# Tuning a minibinder against the FDX-ACB domain of phenylalanine-tRNA ligase

The target is the FDX-ACB domain of the phenylalanine-tRNA ligase beta subunit from Anaplasma marginale, and the binder is a 68-residue minibinder.

Target sequence: HKYQPVKRDFAFVLDQGVQSQALVDVVGCIPGVAEVSVFDFYCGDNIPEGKVSIAVAVVMISKVGTMTESEIKDVSERIIALVAQKLGGELR

Starting binder sequence: QNLVPLTPRQDRFFRRFARRARAKAREKGVSAEVAREGIREAIALAQQGRFFEAVDLAINFYPWLRRQ

Modelled complex:
Amino acid sequence: HKYQPVKRDFAFVLDQGVQSQALVDVVGCIPGVAEVSVFDFYCGDNIPEGKVSIAVAVVMISKVGTMTESEIKDVSERIIALVAQKLGGELR
Amino acid sequence: QNLVPLTPRQDRFFRRFARRARAKAREKGVSAEVAREGIREAIALAQQGRFFEAVDLAINFYPWLRRQ
């Protein structure tokens, strides 16, 4: 990369029937996202029955310059919105 | 069979899962053998290169333990 990548973690609460690959595929299709990896899950007492929290690490890059905080926010908001729309996932 | 080495991130995932599953099984009175079998199945899938199937098995096994 010509510019420093930005790494951000997200945790989504999803129905247990949602496959982890579907989460990775949805996030990975967003422009500006270079890598997505599942690194944890959580099913504690504050997670509703039938749901799971899946944690993903997202690497963001830009080919046109160092990403600003506004650009990082925009990509992050797109991730959150698309996971909600496609998978019914809520940011934890 | 062609076994795939786990990446460091994958390894940390399954070590954390195994630790939590064993602890929850003890809390709920589920036998150590049942816990070990569920953990082994998830890790075996990952070692076959079927990481997402392994993750999905793990995230289905742990809530089952919680309900016991």

The site centers on a target strand running from Ser37 to Phe41. Binder helix 1 lies against it, with Phe13 and Phe17 touching target Phe41, and Arg16 and Arg20 forming salt bridges to target Asp40. Binder helix 3 covers the adjoining surface, from target Gln19, Ser20 and Gln21, across the hydrophobic side chains of Phe41, Val52 and Ile54, to the loop residues Gln16 and Cys43.

Every structure and effect described here comes from computer prediction rather than measurement. Each mutant is made from and compared with the parent sequence, meaning the best design so far.

## Mutant 1: F52N

The substitution is F52N, and predicted binding worsens. In helix 3, binder Phe52 rests against Ser20, Gln21 and Val24 of a target helix. Asparagine hydrogen-bonds to Gln21 and makes a backbone hydrogen bond with Ser20, but it no longer reaches Val24. In this background, the polar gains apparently fail to repay the lost aromatic packing, and the parent sequence stands.

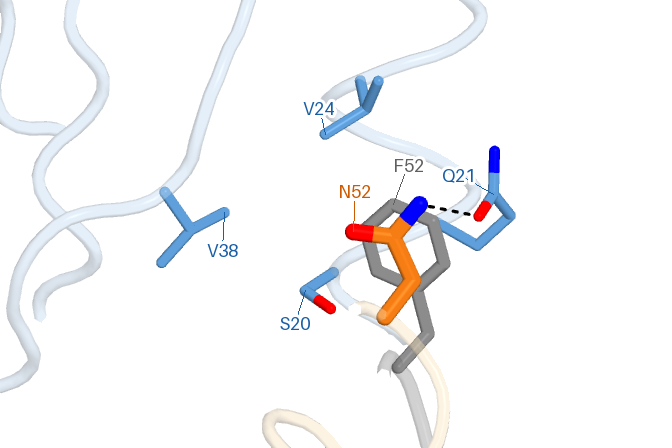
F52N beside target Ser20, Gln21, Val24 and Val38, with the old side chain in gray, the new one in orange and target residues in blue. These views use one predicted model apiece and draw its polar contacts as dashes; the text goes by what most predictions agree on, which may be fewer bonds.

## Mutant 2: A58V

With the parent sequence as the baseline, A58V lowers predicted affinity for the target. Binder Ala58, in helix 3, only grazes target Phe41. Valine makes fuller contact with the ring, but neighboring binder Ile59 loses its own contact there. The branched side chain may simply crowd out an existing interaction, and alanine stays.

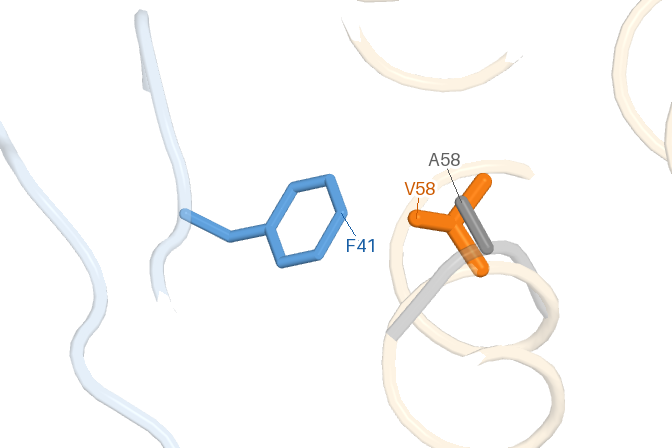
A58V next to target Phe41.

## Mutant 3: I59V

For I59V, the computed binding verdict is neutral. Binder Ile59 sits against the hydrophobic patch of target Phe41, Val52 and Ile54. Valine, one carbon smaller, lets go of Ile54, while binder Phe52 gains a backbone hydrogen bond with target Ser20 and binder Asn60 bonds to target Gln16. These changes may offset each other. The substitution is not carried forward.

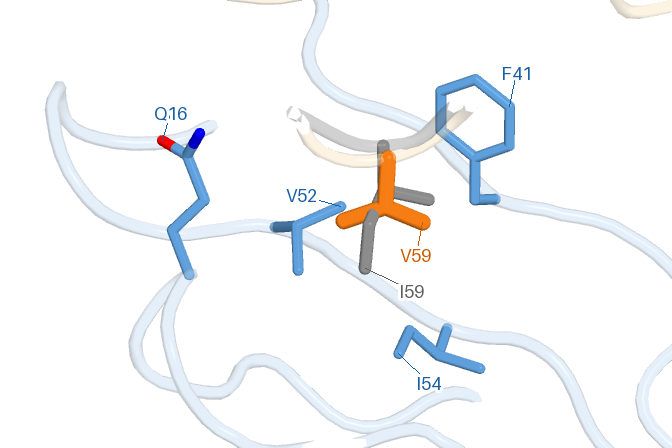
I59V among target Gln16, Phe41, Val52 and Ile54.

## Mutant 4: F17W

Here the change is F17W, and modelled binding worsens sharply. Binder Phe17, in helix 1, meets the aromatic side chain of target Phe41. With tryptophan, the binder cannot be placed reliably on the target, so there are no new contacts to interpret. The larger indole plausibly does not fit, and Phe17 is retained.

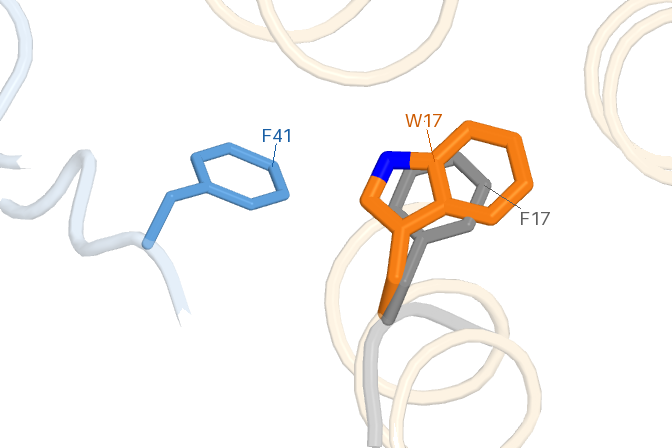
F17W with target Phe41.

## Mutant 5: A58L

Relative to the parent sequence, A58L reduces expected affinity. Leucine turns alanine's glancing touch on target Phe41 into real packing, and binder Phe52 picks up target Val38. These added contacts do not explain the decline. Since valine also fares worse, position 58 seems to prefer a small side chain, and it keeps its alanine.

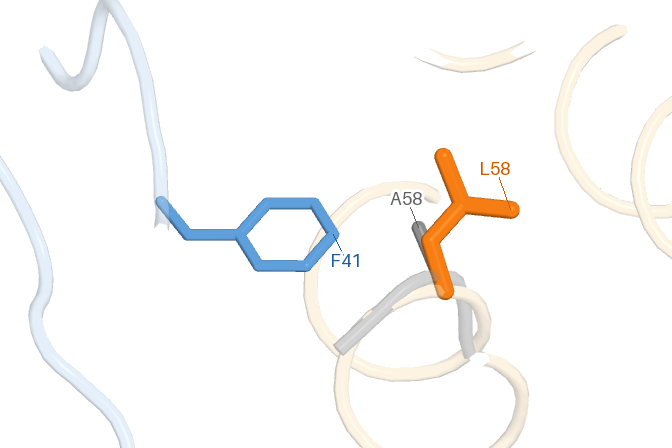
A58L beside target Phe41.

## Mutant 6: I59T

Looking at I59T, the predicted effect on binding is neutral. Threonine is beta-branched like isoleucine and, despite its hydroxyl, still touches target Phe41, Val52 and Ile54. As with valine, hydrogen bonds appear between binder Phe52 and target Ser20 and between binder Asn60 and target Gln16. Shape may count for more than hydrophobicity here. The parent sequence is unchanged.

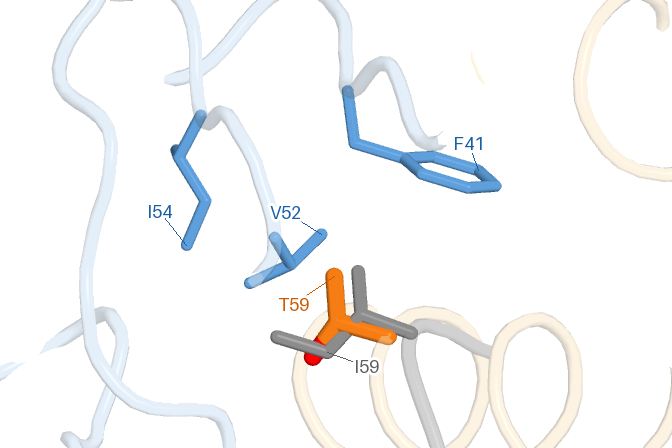
I59T with target Phe41, Val52 and Ile54.

## Mutant 7: D56E

The substitution under test is D56E, and computed binding becomes far worse. Binder Asp56, in helix 3, lies against target Gln19 and hydrogen-bonds to both the backbone and side chain of target Ser20. Glutamate keeps the charge but adds a methylene, and no trustworthy arrangement of the complex emerges. The extra length is a likely cause, and aspartate stays.

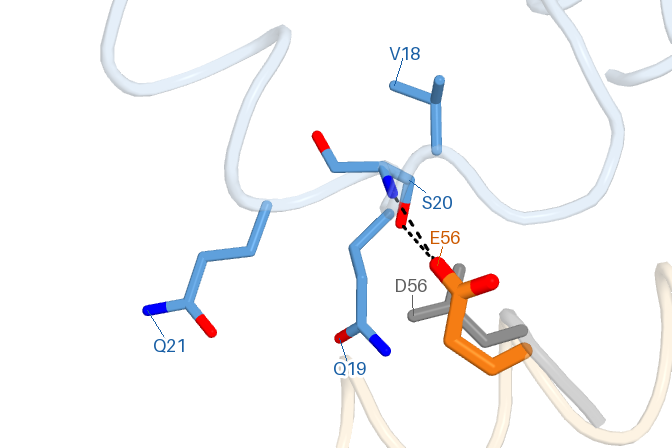
D56E near target Val18, Gln19, Ser20 and Gln21.

## Mutant 8: F13W

Against the parent sequence, F13W greatly lowers predicted affinity. Binder Phe13, in helix 1, lies along the target strand from Val38 to Phe41. The tryptophan mutant has no dependable bound structure, so any explanation is tentative, but a bulkier ring could push the helix away from the strand. The substitution is dropped.

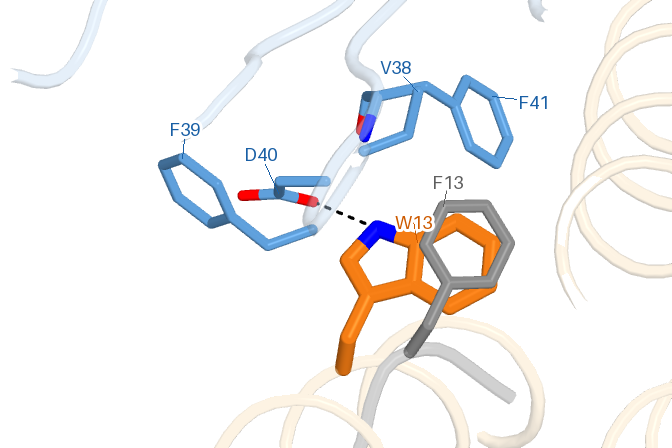
F13W alongside target Val38, Phe39, Asp40 and Phe41.

## Mutant 9: P63L

For P63L, the modelled binding verdict is favorable. Binder Pro63, late in helix 3, contacts target Gln16 and Cys43, and leucine keeps the same partners. Farther away, binder Phe52 gains a backbone hydrogen bond with target Ser20. Leucine offers more nonpolar surface and restores the backbone NH that proline lacks, so it may improve the local fit or steady the helix. P63L joins the parent sequence.

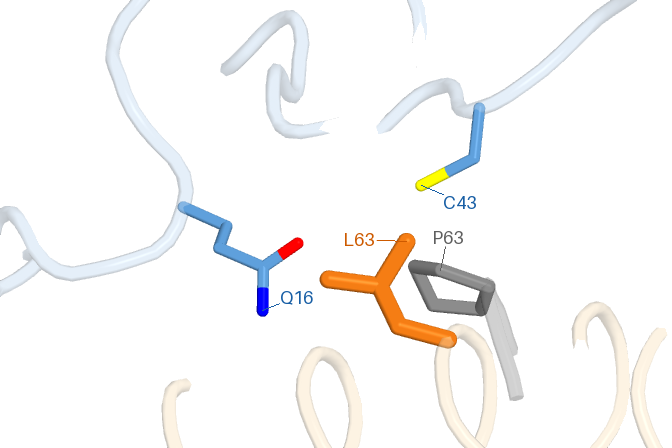
P63L with target Gln16 and Cys43.

## Mutant 10: F52N

The change is again F52N, now alongside Leu63, and predicted binding improves. Asparagine keeps the backbone hydrogen bond with target Ser20 and adds a hydrogen bond to Gln21, giving up packing against Ser20 and Val24. Binder Val55 gains target Val38, while binder Ile59 loses target Val52.

The same substitution is unfavorable in the starting design, and the two backgrounds differ only at position 63. Leucine may seat helix 3 in a way that better suits a polar residue at position 52. A rejected substitution can therefore deserve another look once its background changes. The parent sequence now carries F52N/P63L.

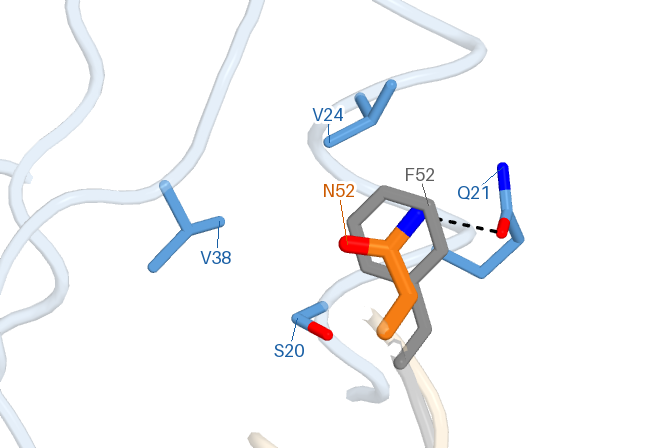
F52N near target Ser20, Gln21, Val24 and Val38.

## Mutant 11: D56S

Compared with the parent sequence, D56S keeps expected affinity near baseline. Serine gives up aspartate's hydrogen bonds to target Ser20 and bonds to target Gln19 instead, as does binder Asn60. Binder Asn52 loses its backbone bond with Ser20, and binder Arg16 and Leu63 lose packing against target Asp40 and Cys43, respectively. The new bonds to Gln19 may compensate, but without a gain, Asp56 remains.

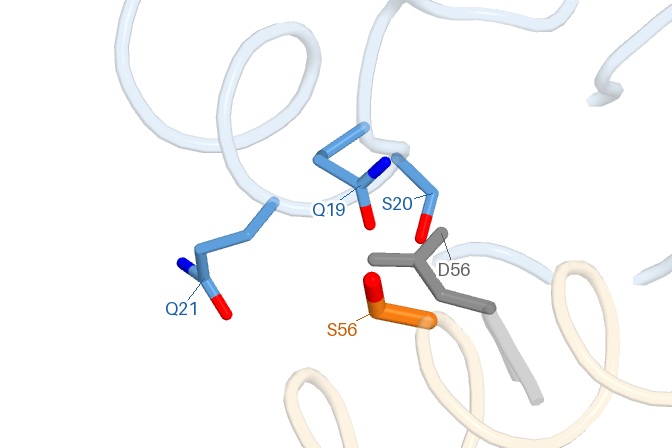
D56S beside target Gln19, Ser20 and Gln21.

## Mutant 12: D56A

Looking at D56A, the computed verdict on binding is neutral. Alanine merely brushes target Ser20, binder Asn52 loses its hydrogen bonds with target Ser20 and Gln21, and binder Arg16 loses packing against target Asp40. In exchange, binder Arg9 forms a salt bridge with target Asp9, and binder Asn60 bonds to target Gln19. The aspartate's hydrogen bonds thus appear replaceable, though the parent sequence stays as it is.

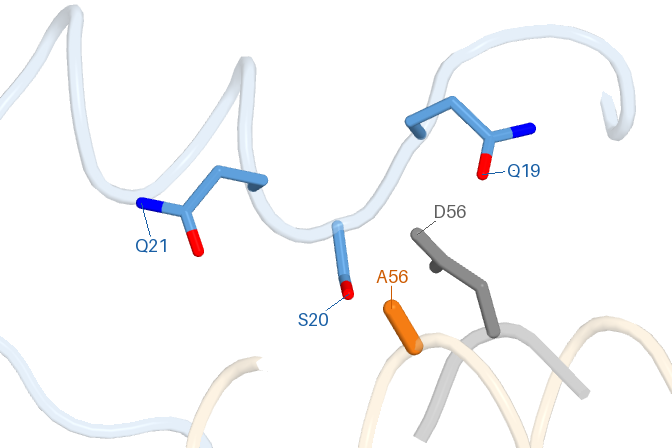
D56A with target Gln19, Ser20 and Gln21.

## Mutant 13: F13R

This mutant carries F13R, and modelled binding worsens greatly. In the parent sequence, binder Phe13 covers target Phe39, Asp40 and Phe41, whereas arginine engages only Asp40, with a salt bridge. Binder Arg20 loses its own bridge to Asp40 and its hydrogen bond to the Phe41 backbone. Binder Arg16 takes over that backbone bond but loses packing against Asp40.

New contacts from binder Arg9 to target Asp9 and from binder Phe14 to target Phe41 do not rescue the mutant. The added arginine probably competes for an acid that is already paired while leaving the strand without its aromatic cover. Phe13 is kept.

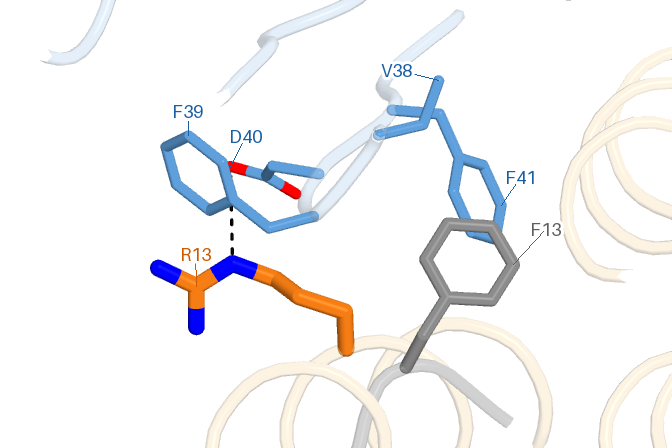
F13R along target Val38, Phe39, Asp40 and Phe41.

## Mutant 14: Y62M

With the parent sequence as the reference, Y62M raises predicted affinity for the target. Binder Tyr62, in helix 3, touches target Phe41 and Cys43, and so does methionine. The gains lie elsewhere along the helix, where binder Val55, Ala58 and Ile59 now pack against target Ser20, Phe41 and Val52, respectively. A slimmer, flexible side chain may let the whole helix settle more snugly. The parent sequence becomes F52N/Y62M/P63L.

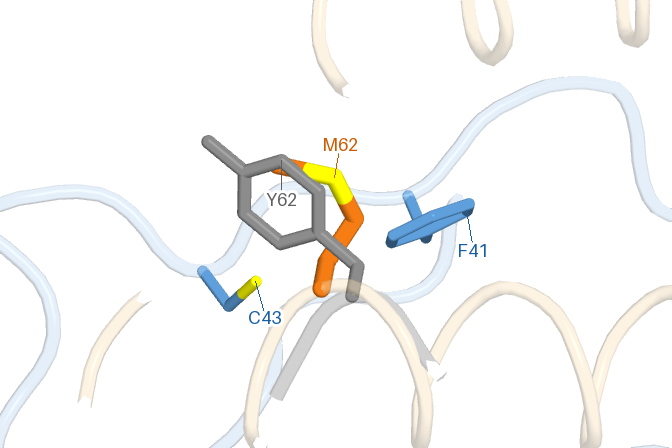
Y62M next to target Phe41 and Cys43.

## Mutant 15: D56E

For D56E in this new background, the predicted binding verdict is strongly unfavorable. Glutamate preserves the contact with target Gln19 and the hydrogen bonds to target Ser20, but no longer packs against Ser20. That serine also loses its backbone bond with binder Asn52 and its contact with binder Val55. A longer side chain making the same bonds may prop the helix away from the target, which would also explain why serine and alanine are tolerated. Aspartate is retained.

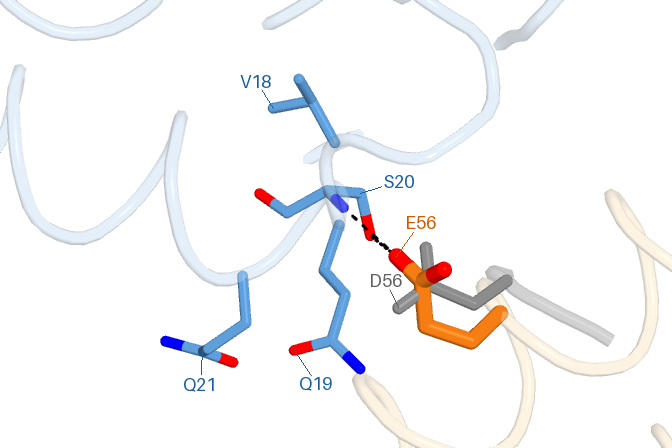
D56E beside target Val18, Gln19, Ser20 and Gln21.

## Mutant 16: N52H

The substitution here is N52H, and computed binding holds. Histidine reproduces asparagine's hydrogen bonds with target Ser20 and Gln21 and adds packing against Ser20 and Val24. Binder Arg66 also gains a hydrogen bond to the backbone of target Ile47. The extra contacts bring no clear benefit, and Asn52 stays.

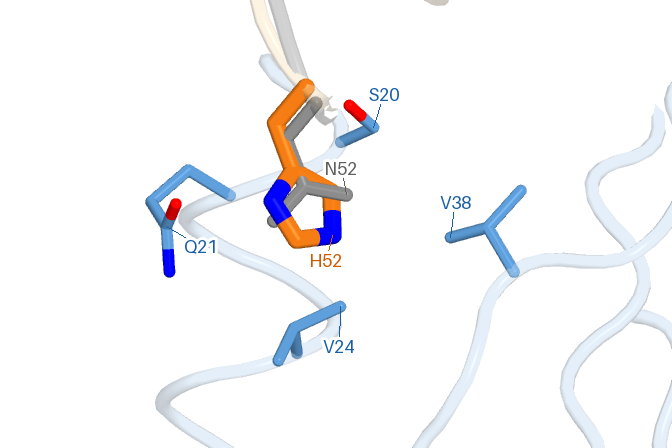
N52H among target Ser20, Gln21, Val24 and Val38.

## Mutant 17: I59M

Set against the parent sequence, I59M sharply lowers modelled affinity. Methionine keeps target Phe41 and Ile54 but loses target Val52, while binder Arg66 gains a hydrogen bond to the backbone of target Ile47. The lost contact alone is a weak explanation, because Mutant 10 loses it too and improves. Given that valine and threonine are tolerated, the patch probably prefers a compact, beta-branched residue. Ile59 remains.

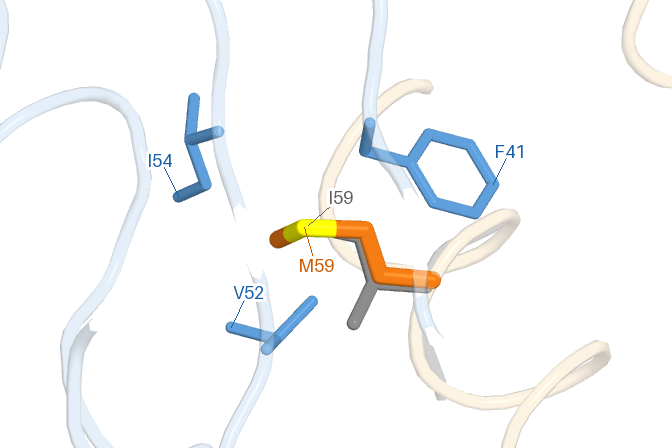
I59M with target Phe41, Val52 and Ile54.

## The resulting design

The best design is Mutant 14, which carries F52N/Y62M/P63L. It is predicted to bind far better than the starting design, and its interface is modelled with confidence.

Final binder sequence: QNLVPLTPRQDRFFRRFARRARAKAREKGVSAEVAREGIREAIALAQQGRFNEAVDLAINFMLWLRRQ

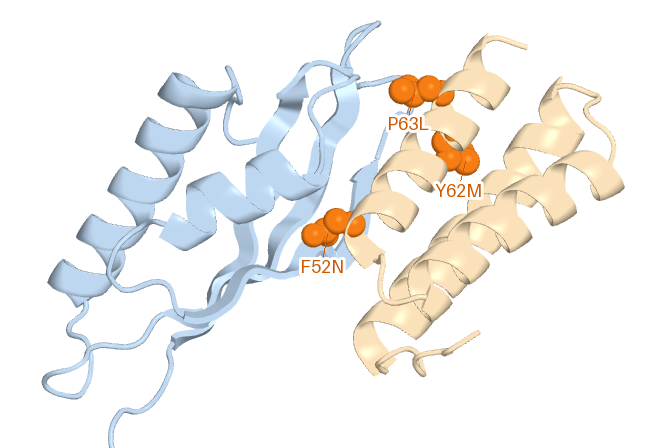
The whole final complex, with the target in pale blue, the binder in pale orange and the side chains that differ from the start as orange spheres.

## What this target wants from a binder

The predictions favor a binder that surrounds target Phe41 with closely fitted nonpolar side chains and pairs target Asp40 with arginines. In binder helix 1, that means phenylalanine at positions 13 and 17, with Arg16 and Arg20 supplying the salt bridges, although those arginines are not themselves varied. Tryptophan at either aromatic position, or arginine at 13, carries a large predicted cost.

In binder helix 3, the predictions favor alanine over valine or leucine at 58, and a beta-branched residue at 59, where methionine is best avoided. Near target Cys43, they prefer methionine to tyrosine at 62 and leucine to proline at 63. Facing target Ser20 and Gln21, binder position 56 accepts aspartate, serine or alanine, while the longer glutamate is strongly disfavored in both backgrounds tried. Binder position 52 does best with a hydrogen-bonding side chain, asparagine or histidine, but asparagine's predicted advantage over phenylalanine appears only once Leu63 is in place.